The target was the bacterial UPF0758 protein Glov_0523: MSNNAIKDWPEDERPREKLLKRGAAALSDAELLALVLRTGDAAAGKSAIDLGRELLERFDGNLRELAQAELNELQQIKGLGLAKAASIKAAFTLGKRFQARRLETLERFTSPAQVFDFFHHELRDNRKELFLTLLLDGKNRITRKVQVSEGSLNQSIVHPREVFAPAVRESAAAVIFIHNHPSGDPAPSREDHEITRRLNEAGEILGIKVLDHIIIGDGAYFSFVESGLL

The starting design was a helical minibinder of 80 residues: SERVRRFLRFMIRVFRELGDREGLREAEELLERFDREEERRRNGRRRDSPRDRRERRRFDLDLLDLMDEFYDALWRARNR

Folding the sequences together gives this model.
């Protein structure tokens, strides 16, 4: 009779039970990896969760590094053959594609916080300043993201033509500017203020509304509109 | 509209003061195009034809090019 108790189930079955009872959000990264792996390696005495923990430890808990690992690297873990390595790679490839399609589901601009939440992780880890323009239509739908420059804004050229030409060509009604500070401090520099003023002036002349300029740091953002500077 | 006219006139004044003859000529030509198009809009019954939209887009791209030249000229004048 003890064979039917949940505590008597093989360790490989526990993440599946937890998913069914508590949902996917309740699972740890190792438990999620165990579900992808399905089984452990009986010859080595390893459960699927043991293999999931080894994957995490091999890459210092860094899911980005794990997602970028090649099949040969994954297979260096004993008990992780080609089929298991392929399953791991497929899972992360689907996740990457999901993130790439999220811009389409952002749909409408509602707040600086919404934009921060969407872009924060993508831009936080970048060691260089990126300047992005979001193009919006007359109903505040986000239609396109355009990277305008890479590198320091002090040293990179952010000209009205490079920023606004895509908006003019596509008849955008409005734009939102986004850039990151690799330092992690979202506070605007003197140059950020000057560029924002210049671009806002150009937008007013062209009849393309500048809805905000949002600077993304580490876990925080600065909005020119929220600060009364737009 | 009136913002565009005011900005073009401002650029003309600055290009003239800086002695930038190429910028001055381009700004004056663009102001002439703007005034002709404004007159056509007041006299015409048609609006937003495909031809009008293409001409407006072309004007806006030329204005952007002039703005880049203007800001470059200002930057050079202040950093000499």

The site lay mainly on two target helices. One offered Pro160, Arg161, Phe164, Ala165, Val168 and Arg169, with His159 in the loop just before it, and the other offered Arg198, Glu201, Ala202, Glu204, Ile205 and Leu206. Together they made a hydrophobic patch with a charged rim. The binder laid its third helix along this patch and rested its first helix beside target Ile205.

Nothing here was measured, since both the structures and the effects on binding came from computational prediction. Each mutant was built on, and compared with, the best design so far, which I call the reference.

The first mutant changed binder leucine 64 to tryptophan. The leucine sat in the third helix, among target Pro160, Arg161, Phe164 and Leu206. When this change was applied, predicted binding went down sharply. The binder could no longer be placed reliably, so there were no new contacts to read. Probably the indole was too bulky for the space the leucine had filled.

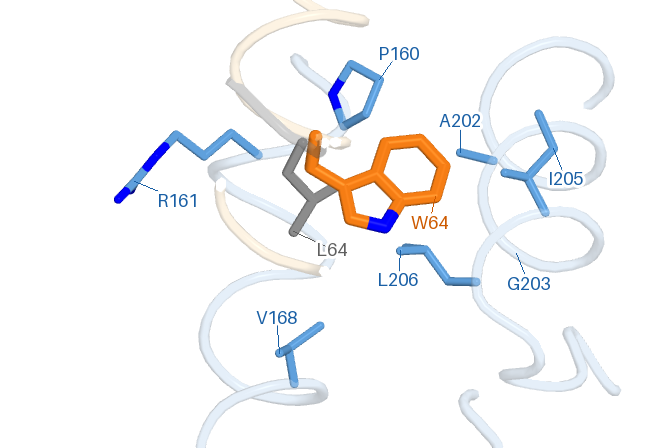
Leucine 64 to tryptophan, laid onto the reference pose, with the old side chain gray, the new one orange, and target residues including Pro160, Arg161 and Leu206 blue. Throughout, dashed lines are the polar contacts of just the one model drawn; the text follows the consensus of the predictions, so the two can differ.

Next door on the binder, aspartate 65 was changed to threonine. The aspartate had lain against target Arg161 and formed a salt bridge with it. The change made modelled binding stronger, and this mutant became the reference. Thr65 hydrogen-bonded to the same arginine, which suggested that a small neutral partner served well here, perhaps because a hydroxyl costs less to strip of water than a carboxylate.

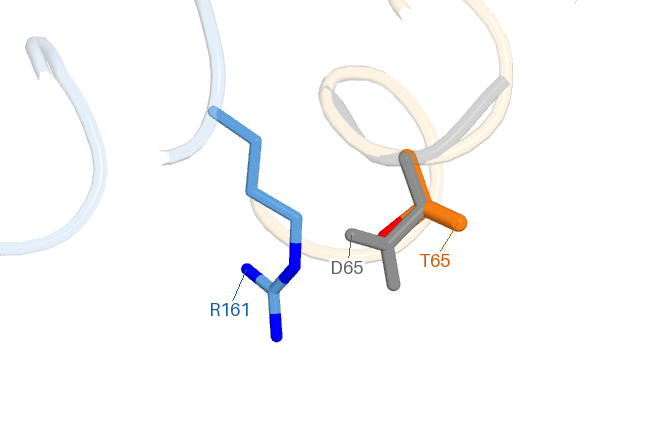
Aspartate 65 to threonine beside target Arg161, with the old binder laid onto the new pose.

In the binder's first helix, glutamate 2, which had no stable contact with the target, was changed to histidine. With histidine there, the binder was predicted to hold the target about as firmly, and the reference stood. His2 found no lasting partner either, which likely explained the indifference.

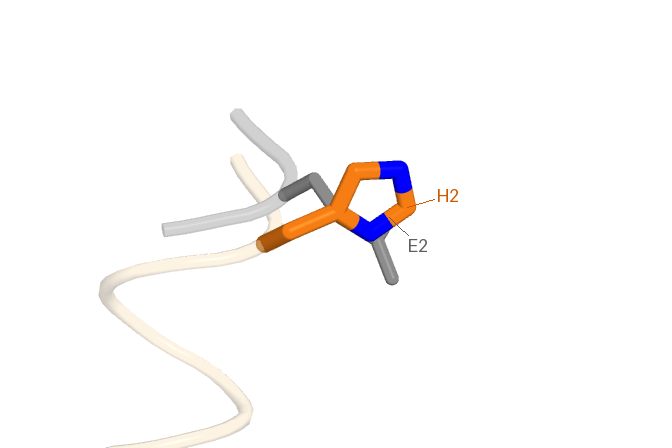
Glutamate 2 to histidine, with no target residue near enough to draw.

Another mutant changed binder leucine 64 to methionine, at the position nestled against target Pro160, Arg161, Phe164 and Leu206. Computed binding fell steeply, and no trustworthy placement emerged. Methionine is hydrophobic and close to leucine in size, so I inferred that the leucine's branched shape mattered as well as its greasiness.

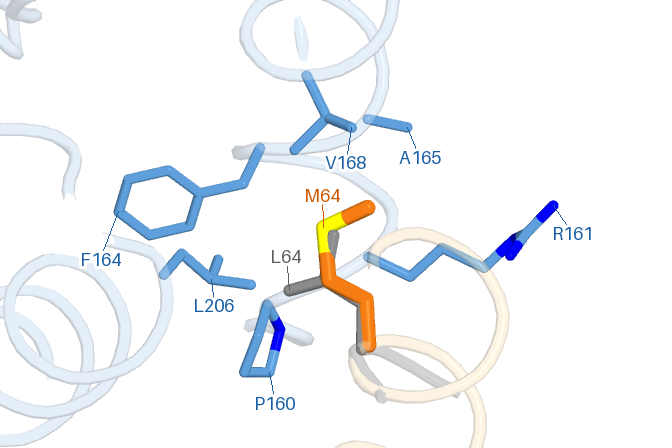
Leucine 64 to methionine among target Pro160, Arg161, Phe164 and Leu206.

Toward the end of the binder's third helix, tryptophan 75 was changed to aspartate. The tryptophan had made no consistent contact with the target. This made predicted binding stronger, and the change was carried forward with Thr65. Asp75 formed a salt bridge with target Arg198, plausibly turning an idle position into a useful one. Elsewhere, binder Phe7 came to rest against target Glu201, while binder Arg78 drew near the like charge of Arg198.

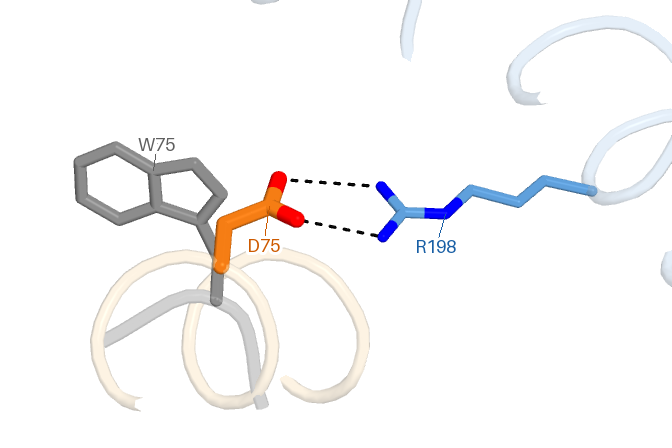
Tryptophan 75 to aspartate beside target Arg198.

A double mutant changed binder phenylalanine 7 to arginine and aspartate 68 to valine. Phe7 had leaned on target Glu201 and Ile205, while Asp68 had touched target His159 and Arg161 and hydrogen-bonded to the latter's backbone. With both changes, the modelled binder held the target far less firmly. Arg7 kept Ile205 and made a salt bridge with Glu201, but Val68 retained only His159, and a hydrogen bond from the backbone of binder Leu61 to Arg161 disappeared. I suspected the loosening around Arg161, though the two changes could not be separated.

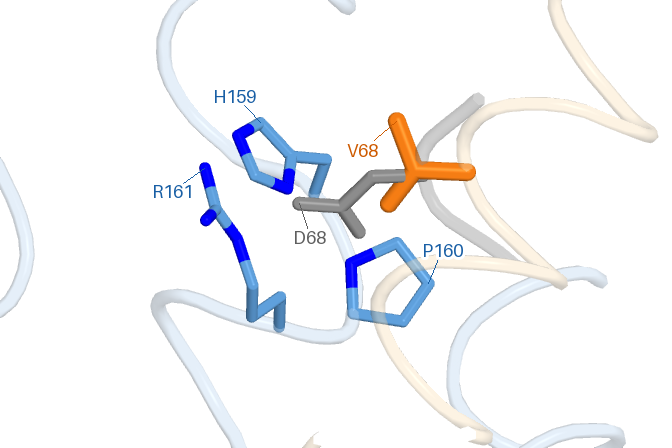
Aspartate 68 to valine beside target His159, Pro160 and Arg161.

Binder leucine 61 to phenylalanine was then combined with leucine 64 to methionine. Besides its backbone bond, Leu61 had covered target Ala165 and Val168, next to the seat of Leu64 on Pro160, Arg161, Phe164 and Leu206. When the pair was applied, predicted binding went down. Phe61 still covered Ala165 and Val168 but lost the backbone bond, Met64 shifted from Pro160 toward those same residues, and binder Arg57 let go of target Val168 and Arg169. The loss was milder than with Met64 alone, so the phenylalanine may have partly accommodated the methionine.

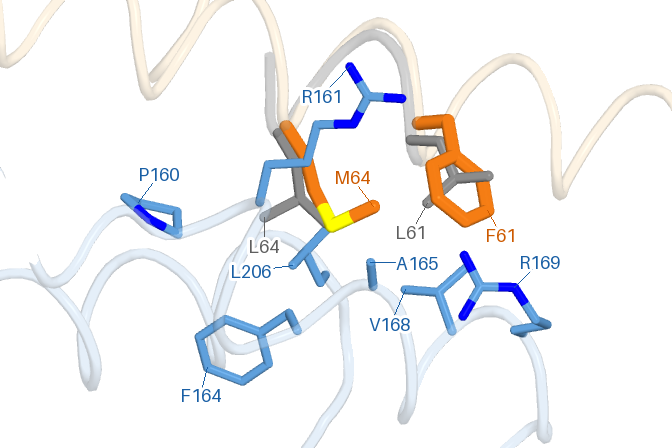
Leucine 61 to phenylalanine and leucine 64 to methionine, near target Arg161, Phe164, Ala165 and Val168.

Earlier in the third helix, binder arginine 57, which lay across target Val168 and Arg169, was changed to phenylalanine. That made computed binding much weaker. Phe57 touched the same residues, and binder Arg3 even gained a hydrogen bond to the backbone of target Glu204, so the contacts did not explain the loss.

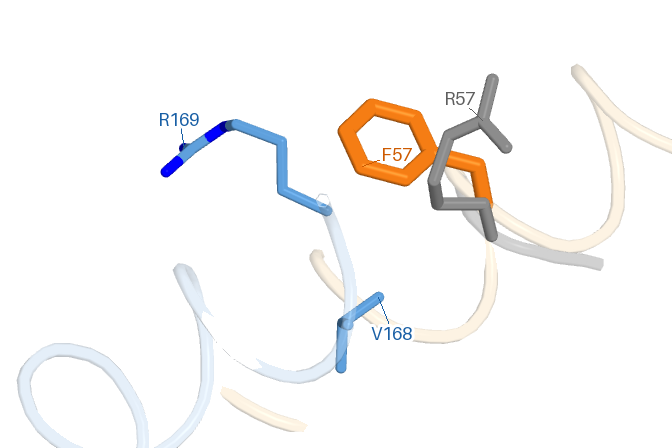
Arginine 57 to phenylalanine beside target Val168 and Arg169.

The next mutant changed binder leucine 64 to valine and aspartate 68 to leucine. The former had occupied the patch around target Phe164 and Leu206, and the latter had bonded to the backbone of target Arg161. With these changes, the binder was expected to hold on far less firmly, and it had no dependable position on the target. Valine has a shorter reach, and a leucine side chain cannot hydrogen-bond, so either change or both could have been responsible.

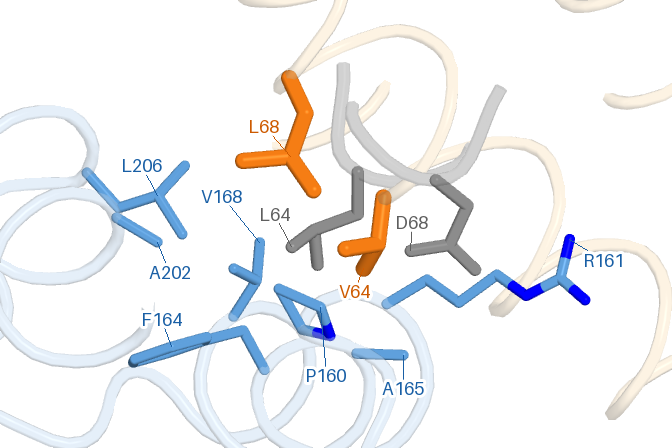
Leucine 64 to valine and aspartate 68 to leucine, with target residues including Pro160, Arg161 and Phe164.

At opposite ends of the binder sequence, arginine 3 was changed to phenylalanine and arginine 78 to glutamine. Arg3 had rested on target Glu204 and Ile205, and Arg78 had sat near target Arg198. Predicted binding went down. Neither new residue kept a stable contact, so any relief of charge repulsion at position 78 may have been outweighed by lost packing at position 3, although neither change was tested alone.

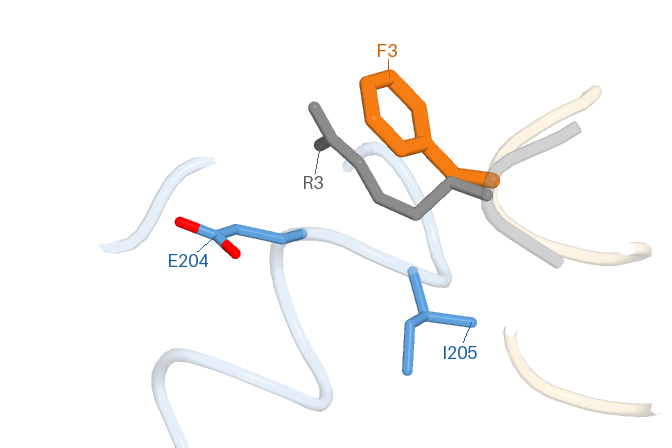
Arginine 3 to phenylalanine, with target Glu204 and Ile205.

Binder aspartate 68, the neighbour of target His159 and partner of the Arg161 backbone, was next changed to arginine. The charge reversal made modelled binding much weaker. Arg68 still touched both residues and reached target Glu162 for a salt bridge, but it put a positive charge beside Arg161, and binder Leu61 lost its backbone bond. The new salt bridge apparently could not replace a short acidic group at the start of a target helix, where backbone amides welcome a carboxylate.

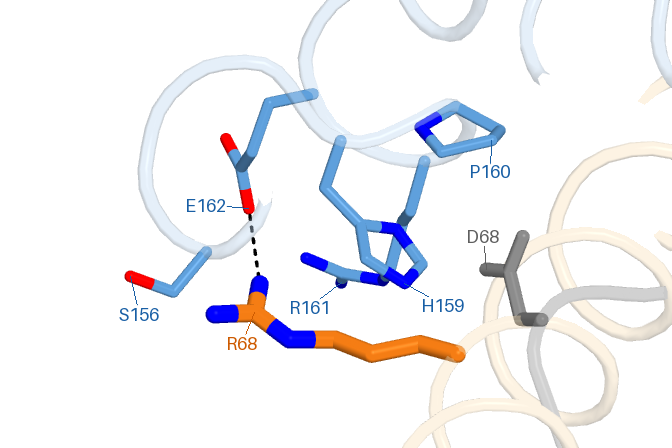
Aspartate 68 to arginine near target His159, Arg161 and Glu162.

One turn along, binder tyrosine 71 was changed to aspartate. The tyrosine had lain against target Pro160 and Arg198 and hydrogen-bonded to Glu201. With aspartate, the binder held the target far less firmly in the prediction. Asp71 made a salt bridge with Arg198 but gave up Pro160 and Glu201, and binder Leu61 and Asp68 both lost their hydrogen bonds to target Arg161. The ring had probably braced the interface by spanning both target helices.

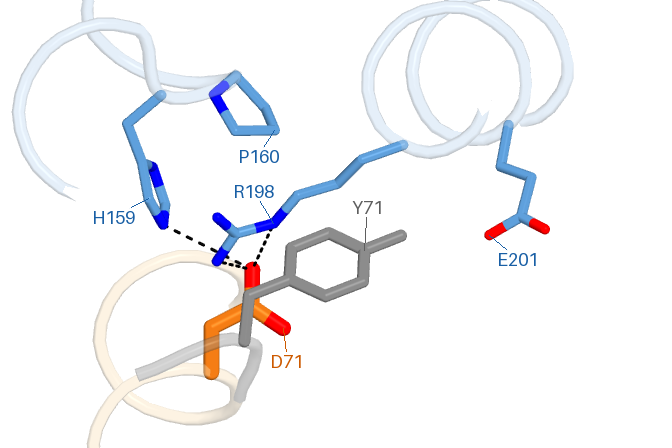
Tyrosine 71 to aspartate among target His159, Pro160, Arg198 and Glu201.

Back in the first helix, binder valine 4, which only grazed target Ile205, was changed to lysine. Predicted binding went up, and Lys4 joined Thr65 and Asp75 in the reference. The lysine settled against Ile205 as binder Arg3 withdrew from it. Its long aliphatic stem probably reached a surface for which valine was too short.

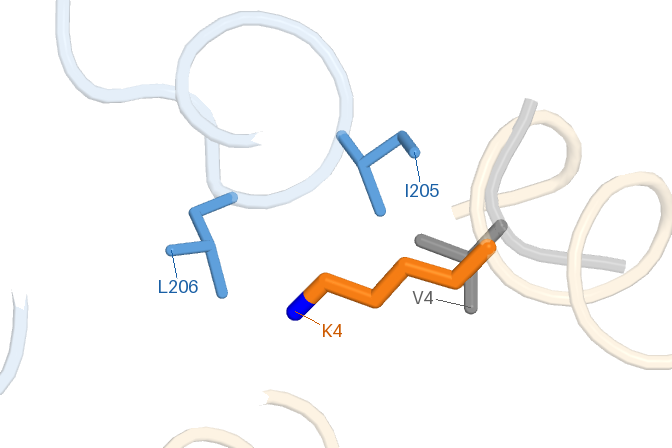
Valine 4 to lysine beside target Ile205 and Leu206.

In the same binder helix, arginine 3 was changed to proline and methionine 11 to alanine. Arg3 by now just brushed target Glu204, and Met11 had no persistent target contact. The pair made computed binding stronger, and both changes were kept. Pro3 only skimmed Glu204 and Ile205, and Ala11 stayed off the interface, but binder Lys4 and Met67 both gained contact with target Leu206. The helices may have settled more snugly, though neither change could be credited alone.

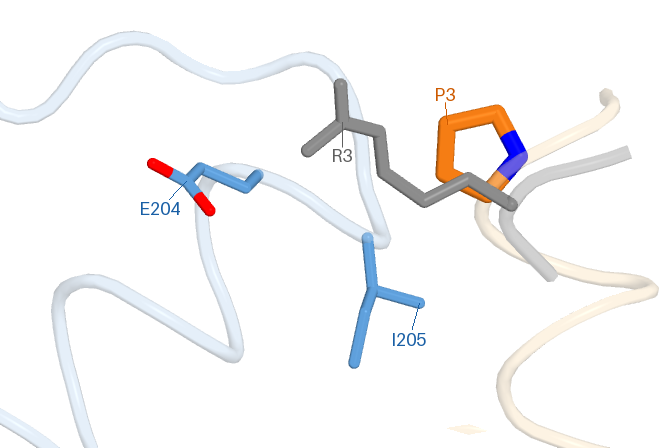
Arginine 3 to proline beside target Glu204 and Ile205.

In the binder's second helix, arginine 40, which had no regular partner on the target, was changed to alanine. With it, the binder was predicted to hold about as firmly, and the change was not kept. Ala40 likewise stayed clear of the target, as one would expect of a position outside the interface.

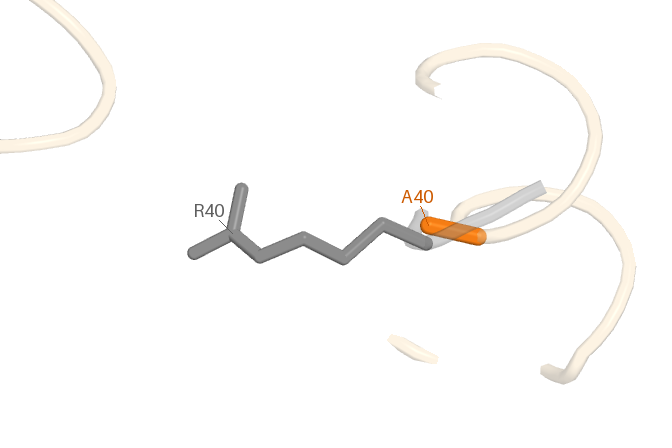
Arginine 40 to alanine, with no target residue close enough to show.

Binder proline 3 to isoleucine was paired with leucine 64 to arginine. Pro3 had lightly touched target Glu204 and Ile205, while Leu64 still sat among target Pro160, Arg161, Phe164 and Leu206. When both were applied, modelled binding dropped sharply, and the binder's placement became uncertain. A positive charge forced into the hydrophobic patch beside Arg161 seemed the likelier cause, though Ile3 may have contributed.

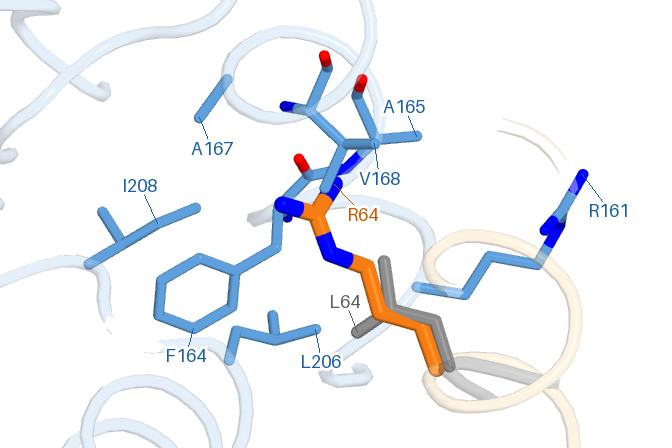
Leucine 64 to arginine, laid onto the reference pose, near target Arg161, Phe164 and Leu206.

Binder phenylalanine 70, in the third helix but without a sustained target contact, was changed to tyrosine. This made predicted binding essentially no different, and the reference remained. Tyr70 did not engage the target either, so its hydroxyl presumably had nothing to add.

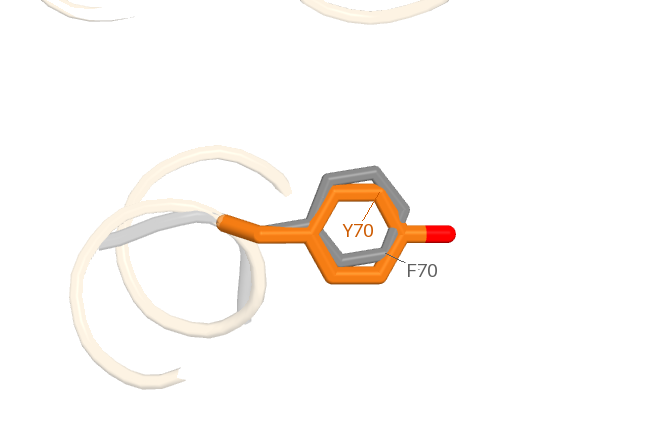
Phenylalanine 70 to tyrosine, with no target residue within drawing range.

Binder aspartate 60, which lay against target Val168 and Leu206, was changed to isoleucine. With isoleucine, the modelled binder held the target less firmly. Ile60 kept only Val168. Binder Lys4 gained a hydrogen bond to the backbone of target Ile205 but left Leu206, and binder Arg57 left target Arg169. The aspartate may have helped to position these basic side chains, which a hydrophobic replacement could not do.

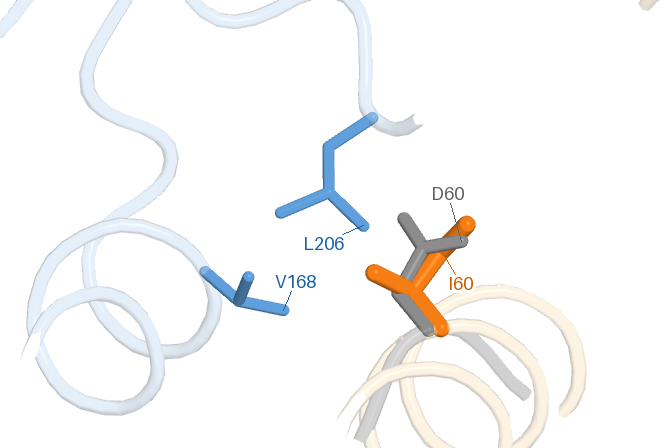
Aspartate 60 to isoleucine beside target Val168 and Leu206.

The best design overall, predicted to bind far better than the start, carried Pro3, Lys4, Ala11, Thr65 and Asp75: SEPKRRFLRFAIRVFRELGDREGLREAEELLERFDREEERRRNGRRRDSPRDRRERRRFDLDLLTLMDEFYDALDRARNR

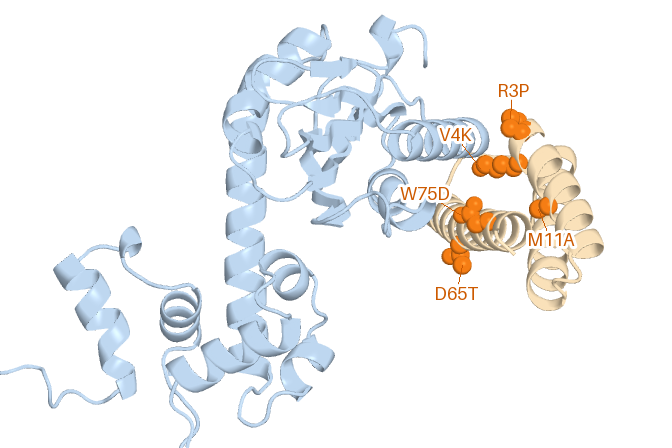
The final complex, with the target pale blue, the binder pale orange, and side chains that differ from the start as orange spheres.

What the predictions favored against this target was a helix with closely fitting aliphatic side chains on the hydrophobic patch. Binder Leu64 sat at the centre, and every mutant that replaced it fared worse. It was flanked by Leu61, on target Ala165 and Val168, and by Met67, never varied, on target Ala202, Ile205 and Leu206. From the binder's first helix, Phe7 and the long stem of Lys4 covered target Ile205, and Pro3 and Ala11 were favored as a pair.

Around that core, the predictions favored well-placed polar groups on the binder: a small hydroxyl at 65 for target Arg161, a short acid at 68 for that arginine's backbone, a tyrosine at 71 reaching from target Pro160 to Glu201, and an acid at 75 for target Arg198. They disfavored hydrophobic replacements for binder Arg57 and Asp60, positive charge beside target Arg161, and salt bridges bought at the cost of existing packing and hydrogen bonds. Most of the predicted gains came from changing loosely engaged positions at the edge while leaving the centre intact.